CsgE from Salmonella typhi is an accessory component of the system that exports the subunits of curli fibres. The site studied here ran from a tryptophan-bearing loop, across exposed strands, to the face of a helix, and a 69-residue minibinder covered it mainly with its second and third helices.

Target sequence: NEVEVEVPGLLTDHTVSSIGHEFYRAFSDKWESEYTGNLTINERPSARWGSWITITVNQDVIFQTFLFPMKRDFEKTVVFALAQTEEALNRRQIDQTLLSTSDLARDEF

Starting binder: MEEEFMRLYRERMAGAGEEDREHLEAHRRIFLEALRRYREAGGDKKKAEPFEDEMKKLIEILRLSLAAQ

Structure prediction before any mutation:
Amino acid sequence: NEVEVEVPGLLTDHTVSSIGHEFYRAFSDKWESEYTGNLTINERPSARWGSWITITVNQDVIFQTFLFPMKRDFEKTVVFALAQTEEALNRRQIDQTLLSTSDLARDEF
Amino acid sequence: MEEEFMRLYRERMAGAGEEDREHLEAHRRIFLEALRRYREAGGDKKKAEPFEDEMKKLIEILRLSLAAQ
């Protein structure tokens, strides 16, 4: 059996509705990232407006969207969420790297 | 696309109760963020397309809510 080199981040399911759980499952099935921290997928369901999905890292919302009230263009929304969450995580890592290197900035005192 | 969204948004807000207002405000914030990202793509159609799709989805959700009366 092939040993997969992975340090998978933890995905936490805080969705509550049937379509919310479907979103979480579809997201988690396709989530491939080098991010090793915890992501939480949250939902505020609404039959009228669609479920309000937020994806958080340490309580910071890094992505949010609405699902159609019915299962419409569902896969497209999942793919969008995957891409945008990965991009947001990459930006966080770049910002953290820059902050770390600023600790090494020339200090003439 | 912005004009159509804002027209629908204002119409829905006019009749909205408190819970509906929270969801409508979130729709507005998410739409405006998608618009900003769309403009930031600067004509690169591949980069812009996902945000255009997001805007279209949000507009359509508001259209469907009108039919619900």

The target's Trp49, Trp52, Phe66, Phe68 and Phe80 offered aromatic surfaces for packing, Thr65 and Thr77 supplied polar groups among them, and Arg44, Arg48, Arg72 and Lys76 added positive charge. Nothing was measured: all structures were predicted, and each mutation was judged by how a model scored the resulting interface. Every candidate was made from the running best, initially the starting binder, and compared with it.

## Candidate 1: H27Q

His27, in the binder's second helix, hydrogen-bonded to the backbone of target Trp49 and rested against Phe66. With glutamine there, predicted affinity was essentially unchanged, and the mutation was not kept. Gln27 touched both aromatic residues without the hydrogen bond, suggesting that this bond was replaceable.

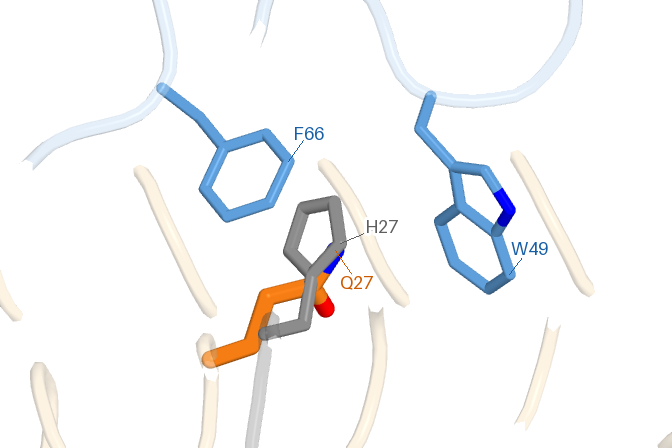
H27Q beside target Trp49 and Phe66, with the old side chain in gray, the new one in orange and target residues in blue. Throughout, dashed lines are the polar contacts of just the one model drawn; the text goes by what most predictions agree on, which may be fewer bonds.

## Candidate 2: I30Y

Further along the same helix, Ile30 lay against the target strand at Gln64, Thr65 and Phe66. The tyrosine variant ranked worse and was dropped. Tyr30 reached the same three residues, but contacts elsewhere shifted, including the loss of binder Ala26's packing against target Phe66. The larger ring may have disturbed how the helix sat.

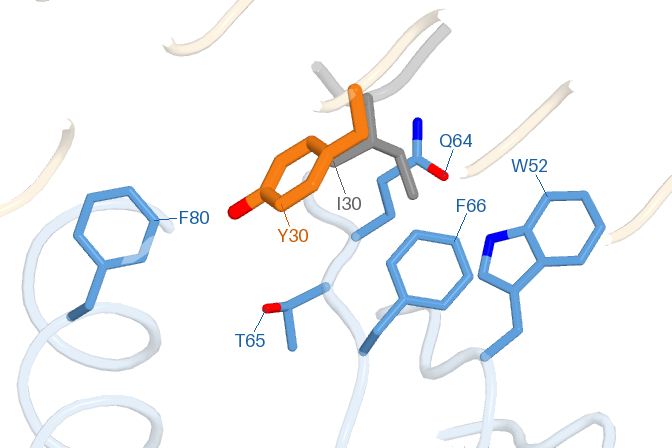
I30Y with target Trp52, Gln64, Thr65, Phe66 and Phe80.

## Candidate 3: H27M/K57R

This pair replaced His27, beside target Trp49 and Phe66, and Lys57 in the third helix. The lysine lay against target Phe68 and hydrogen-bonded to Thr65, Thr77 and the backbone of Phe66.

The candidate scored about level with the running best, which stayed in place. Met27 packed against both of the histidine's partners, while Arg57 preserved the lysine's hydrogen bonds and touched target Asp73 instead of Phe68. Another long, positively charged donor could apparently do the same job.

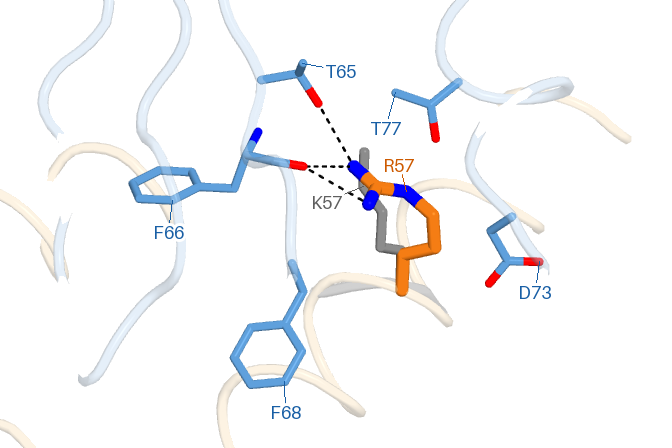
K57R among target Thr65, Phe66, Phe68, Asp73 and Thr77.

## Candidate 4: D20V/H27V/S65E

Binder Asp20, His27 and Ser65 all contacted target Trp49, and Asp20 also formed a salt bridge with Arg48. Changing them together made no appreciable difference, so none was retained. Both valines packed against Trp49, and Glu65, in the loop after the third helix, took over the bridge to Arg48, possibly offsetting the loss of the aspartate.

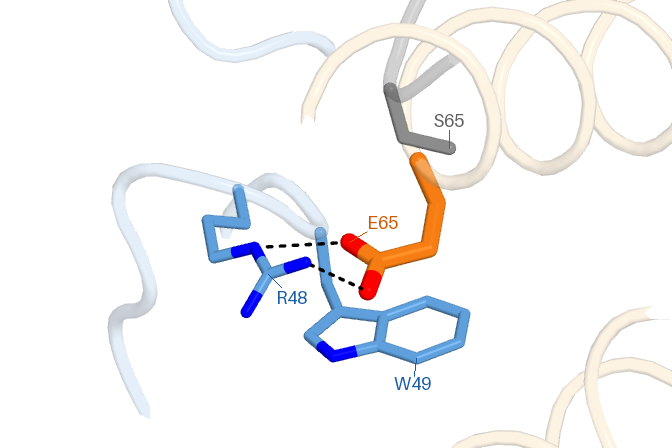
S65E beside target Arg48 and Trp49.

## Candidate 5: H23F/S65A

His23, in the second helix, touched target Trp49 and Phe66, while binder Ser65 leaned on Trp49. Predicted affinity was higher with the two mutations, and this candidate became the running best.

Phe23 kept the histidine's partners and added target Arg44, Pro45, Ser46 and Trp52, whereas Ala65 simply stayed against Trp49. A larger, nonpolar ring plausibly suited these aromatic surroundings, although neither mutation was tested alone and the credit cannot be divided.

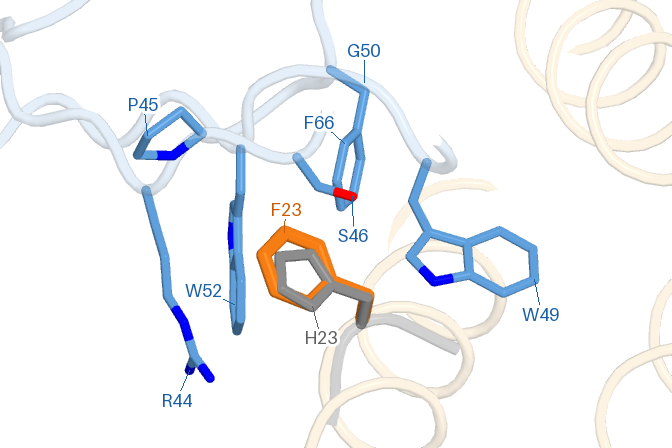
H23F amid target Arg44, Pro45, Ser46, Trp49, Trp52 and Phe66.

## Candidate 6: H27A

In the new running best, His27 packed against target Trp49 and Phe66 and still bonded to the Trp49 backbone. The modelled interface improved slightly with alanine, which was carried forward. Ala27 retained only the Phe66 contact, but binder Ile61 now reached that ring too. A smaller side chain may have let its neighbours settle more comfortably.

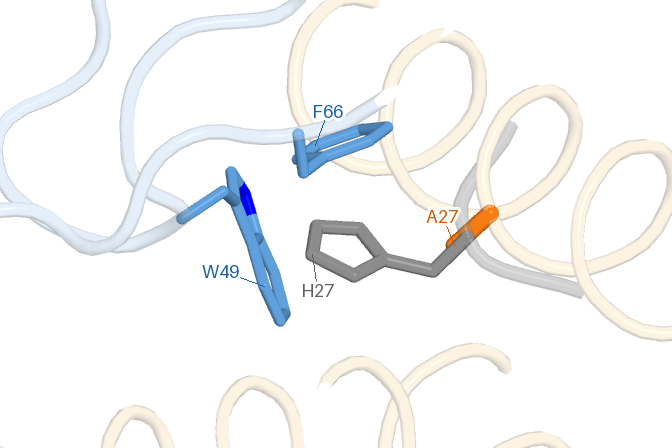
H27A next to target Trp49 and Phe66.

## Candidate 7: K57Q

Glutamine replaced the binder lysine that bonded to target Thr65, Thr77 and the Phe66 backbone. Predicted affinity was far lower, and Lys57 stayed. Gln57 made none of those bonds and left Phe68, engaging target Arg72 instead. Although glutamine can donate hydrogen bonds, it probably lacked the reach or charge that lysine and arginine shared.

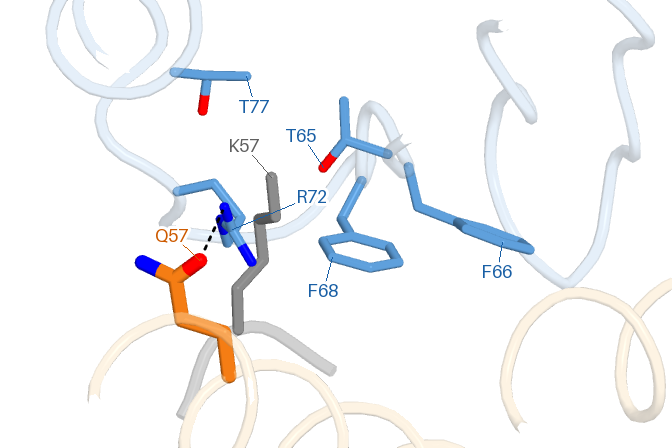
K57Q with target Thr65, Phe66, Phe68, Arg72 and Thr77.

## Candidate 8: F23L/A27R/G43E

Binder Phe23 occupied the hollow around target Trp49 and Trp52, Ala27 touched target Phe66, and Gly43 sat in a binder loop with no lasting target contact. The triple mutant was far inferior by the score and was discarded.

Leu23 lost target Pro45 and Ser46, Arg27 restored the bond to the Trp49 backbone, and Glu43 remained unengaged. Reduced packing or an added positive charge near this arginine-bearing loop could have been responsible, but the effects were not separated.

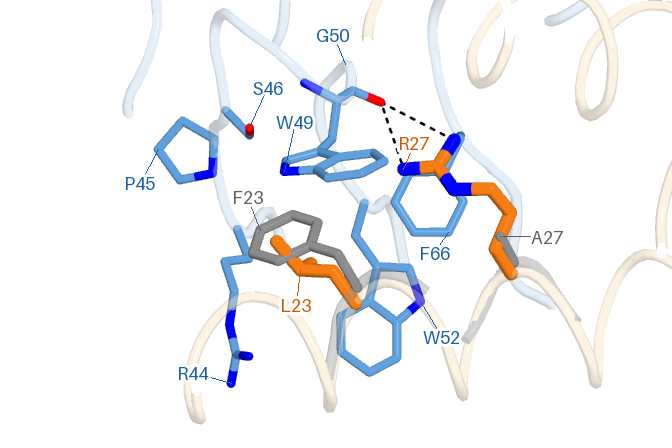
F23L/A27R near target Arg44, Pro45, Ser46, Trp49, Trp52 and Phe66.

## Candidate 9: R63E/L66P/A67P

Arg63, late in the binder's third helix, and Leu66 and Ala67, in the loop beyond, had no consistent contact with the target. With all three replaced, the modelled interface improved, giving a new running best.

Pro66 packed against target Arg48 and hydrogen-bonded to it through its own backbone. Pro67 only grazed Arg48, and Glu63 found no stable partner on the target. Proline restricts backbone motion, so a stiffer tail may have helped, though no single mutation can be credited.

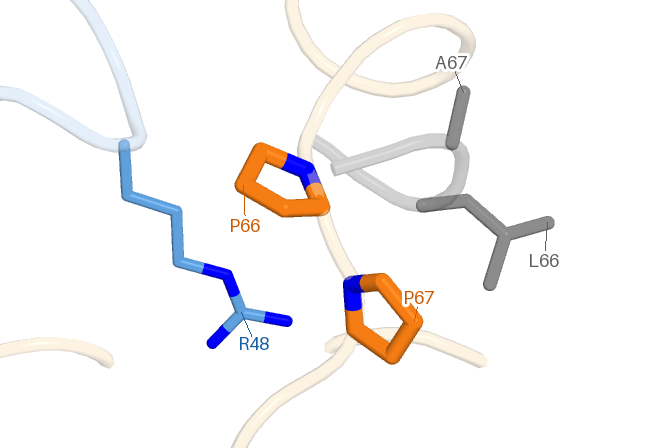
L66P/A67P beside target Arg48, with the old binder laid onto the new pose.

## Candidate 10: F23Y/A27F/E60L

Binder Phe23 and Ala27 both adjoined target Phe66, while Glu60, in the third helix, touched target Phe68 and paired with Arg72 close to the like-charged Asp73. The combination ranked about the same and was set aside.

Tyr23 added hydrogen bonds to target Arg44 and Pro45, and Phe27 met Trp49 and Phe66. Leu60 kept the Phe68 contact but shed both the salt bridge and the possible repulsion. Gains and losses may have cancelled.

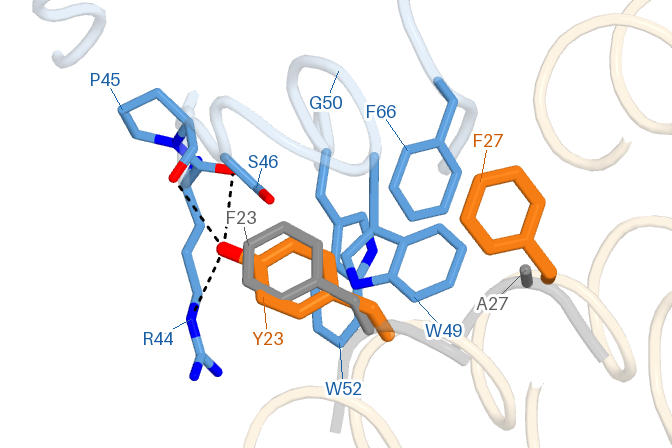
F23Y/A27F with target Arg44, Pro45, Trp49, Trp52 and Phe66.

## Candidate 11: P50M

Pro50, in the third helix, rested on target Phe80. Methionine left predicted affinity about where it was and was not adopted. Met50 met the same ring, suggesting that either nonpolar side chain sufficed. A new salt bridge between binder Lys47 and target Glu87 brought no evident benefit.

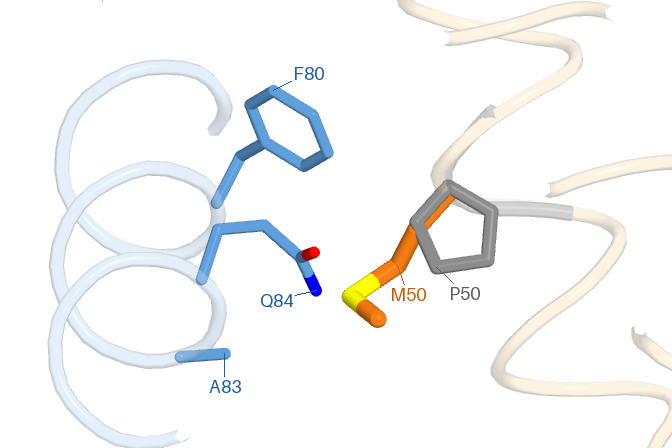
P50M near target Phe80, Ala83 and Gln84.

## Candidate 12: F23L/P50I

These mutations altered two separate patches, Phe23 by the target's Trp49 loop and Pro50 on target Phe80. The modelled interface deteriorated, and both were rejected. Ile50 still touched Phe80, while Leu23 again lost target Pro45 and Ser46. Leucine had now appeared in two inferior candidates, making it a suspect, but never on its own.

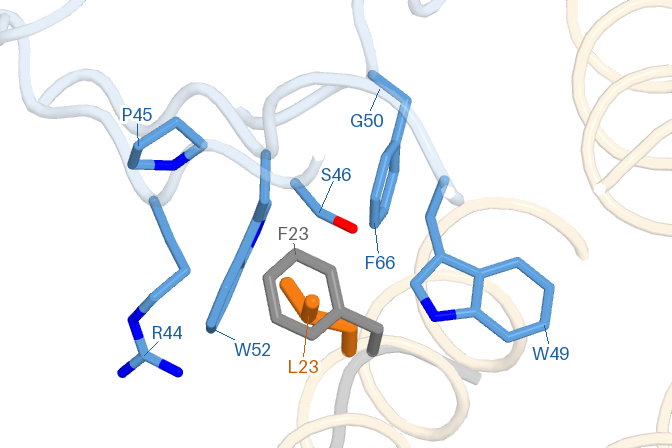
F23L among target Arg44, Pro45, Ser46, Trp49, Trp52 and Phe66.

## Candidate 13: R12D/E54M

Arg12, in the first helix, lay against target Trp49 near the like-charged Arg48. Glu54, in the third, hydrogen-bonded to target Thr65 and packed against Phe80. This candidate ranked far worse, leaving the running best unchanged.

Asp12 gained a salt bridge to Arg48 but left Trp49, and Met54 merely brushed Thr65 and Phe66. Losing the glutamate's polar anchor or the arginine's packing, or both, probably outweighed the new charge pair.

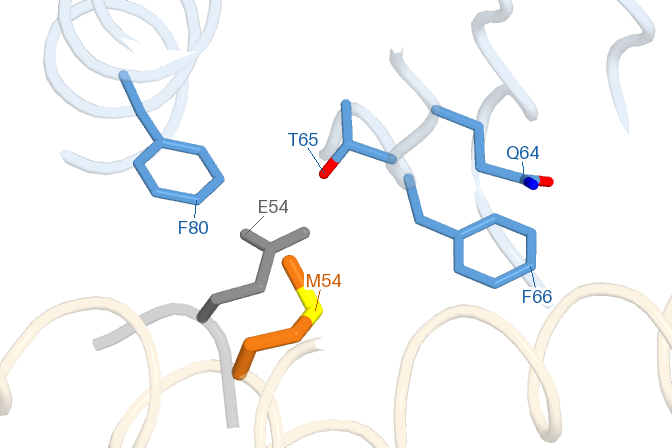
E54M with target Gln64, Thr65, Phe66 and Phe80.

## Candidate 14: A27F/F51Y

Binder Ala27 touched target Phe66, and Phe51, in the third helix, lay against target Phe80 and Gln84. Enlarging both was neutral by the score, and neither change was kept. Phe27 added contact with target Trp49, and Tyr51 hydrogen-bonded to Gln84. Binder Arg37 lost its own bond to Gln84, so one interaction may just have replaced another.

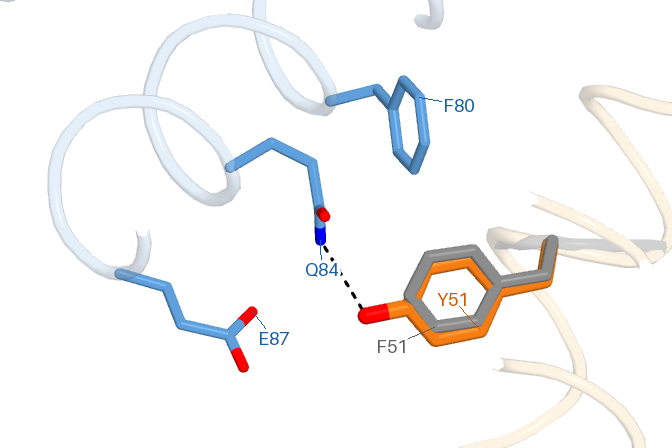
F51Y beside target Phe80, Gln84 and Glu87.

## Candidate 15: F23I

Here the only residue changed was Phe23, with its broad contact from target Arg44 to Trp52 and Phe66. Predicted affinity held roughly steady, and phenylalanine was retained. Ile23 touched only Trp49 and Phe66, less than leucine had. Lost contacts alone therefore did not explain the leucine results, and an aromatic ring appeared not to be essential.

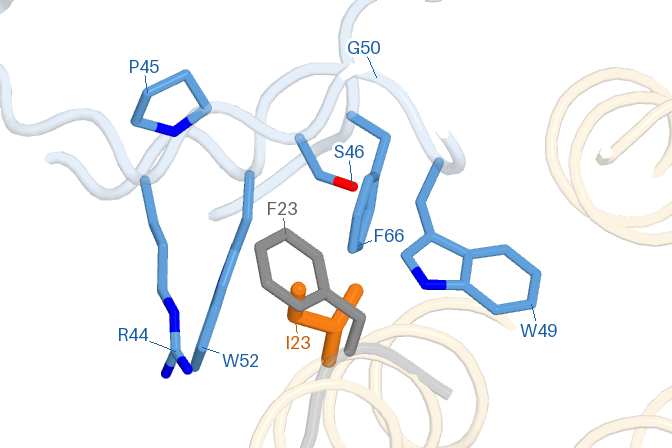
F23I amid target Arg44, Pro45, Ser46, Trp49, Trp52 and Phe66.

## Candidate 16: R37Y

Arg37, in the second helix, hydrogen-bonded to target Gln84 and paired with Glu87, but also sat near the positive Arg91. Tyrosine ranked neither better nor worse and was not taken forward. Tyr37 exchanged those interactions for a hydrogen bond to Arg91, perhaps balancing lost attraction against relieved repulsion.

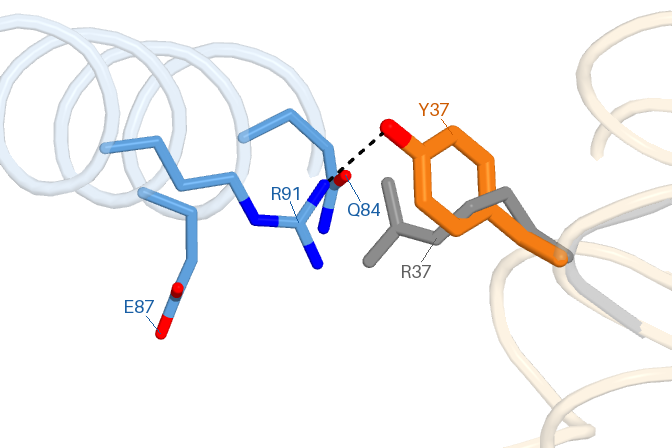
R37Y with target Gln84, Glu87 and Arg91.

## Candidate 17: K57V

Valine took the place of Lys57, the donor to target Thr65, Thr77 and the Phe66 backbone. The modelled interface deteriorated sharply, and the mutation was dropped. Val57 touched target Phe68 and Arg72, but its short hydrocarbon side chain could form no hydrogen bonds. Packing alone seemed a poor substitute at this polar spot.

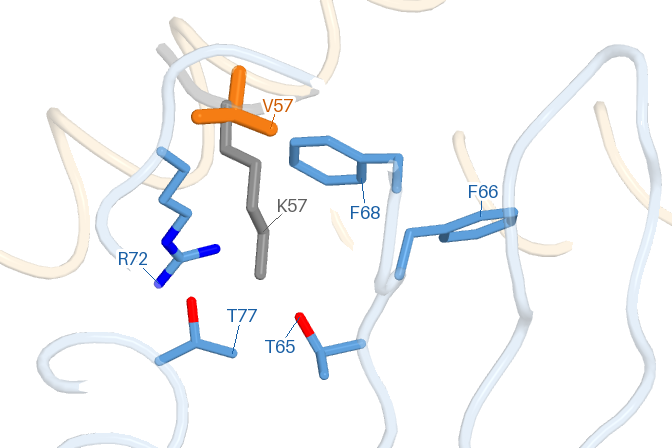
K57V near target Thr65, Phe66, Phe68, Arg72 and Thr77.

## Candidate 18: A27Q/P50M/K57Y

This candidate changed Ala27 on target Phe66, Pro50 on target Phe80, and Lys57 at the target's two threonines. Its predicted affinity was much lower, so the running best stood.

Gln27 and Met50 kept their predecessors' contacts. Tyr57 bonded to target Thr77 and the backbones of Phe66 and Phe68, but not to Thr65. Since Gln27 and Met50 had each been tolerated earlier, K57Y was the likeliest cause, with a rigid, neutral ring apparently unable to replace a flexible cation.

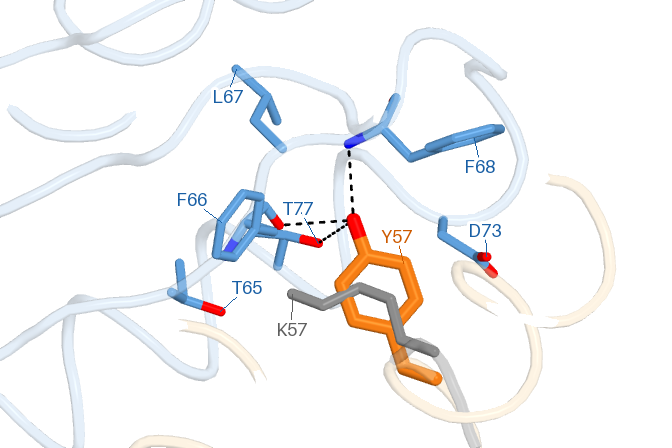
K57Y among target Thr65, Phe66, Leu67, Phe68, Asp73 and Thr77.

## What the predictions favored

The overall best was candidate 9, carrying H23F/H27A/R63E/S65A/L66P/A67P. It ranked far better than the starting binder, and its interface was predicted with confidence.

Final binder: MEEEFMRLYRERMAGAGEEDREFLEAARRIFLEALRRYREAGGDKKKAEPFEDEMKKLIEILELAPPAQ

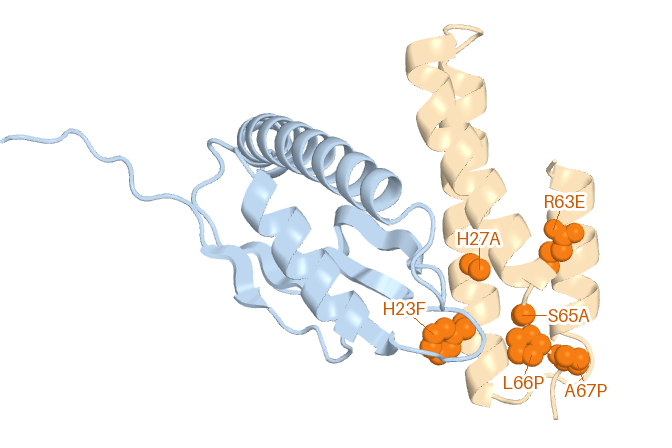
The final complex, with the target in pale blue, the binder in pale orange and side chains that differ from the start as orange spheres.

The predictions most clearly favored a long, positive hydrogen-bond donor at binder position 57, reaching target Thr65, Thr77 and the Phe66 backbone. Lysine served and arginine appeared acceptable, whereas every candidate with glutamine, valine or tyrosine there fell far behind.

Around target Trp49, Trp52 and Phe66, they favored nonpolar side chains of suitable shape: phenylalanine or isoleucine at binder position 23, isoleucine over tyrosine at 30, and, by a small margin, alanine at 27, where several uncharged residues were tolerated. A proline-containing tail against target Arg48 was favored as part of a set with Glu63. Near the target helix, binder positions 37, 50 and 51 accepted some substitutions without gain.

The predictions argued against replacing binder Arg12 and Glu54 together, and for caution with Leu23 and Arg27, although these were seen only in combinations. Extra hydrogen bonds or salt bridges did not reliably raise predicted affinity. The favored binder covered the target's aromatic patch while keeping its polar anchors to Thr65 and Thr77 intact.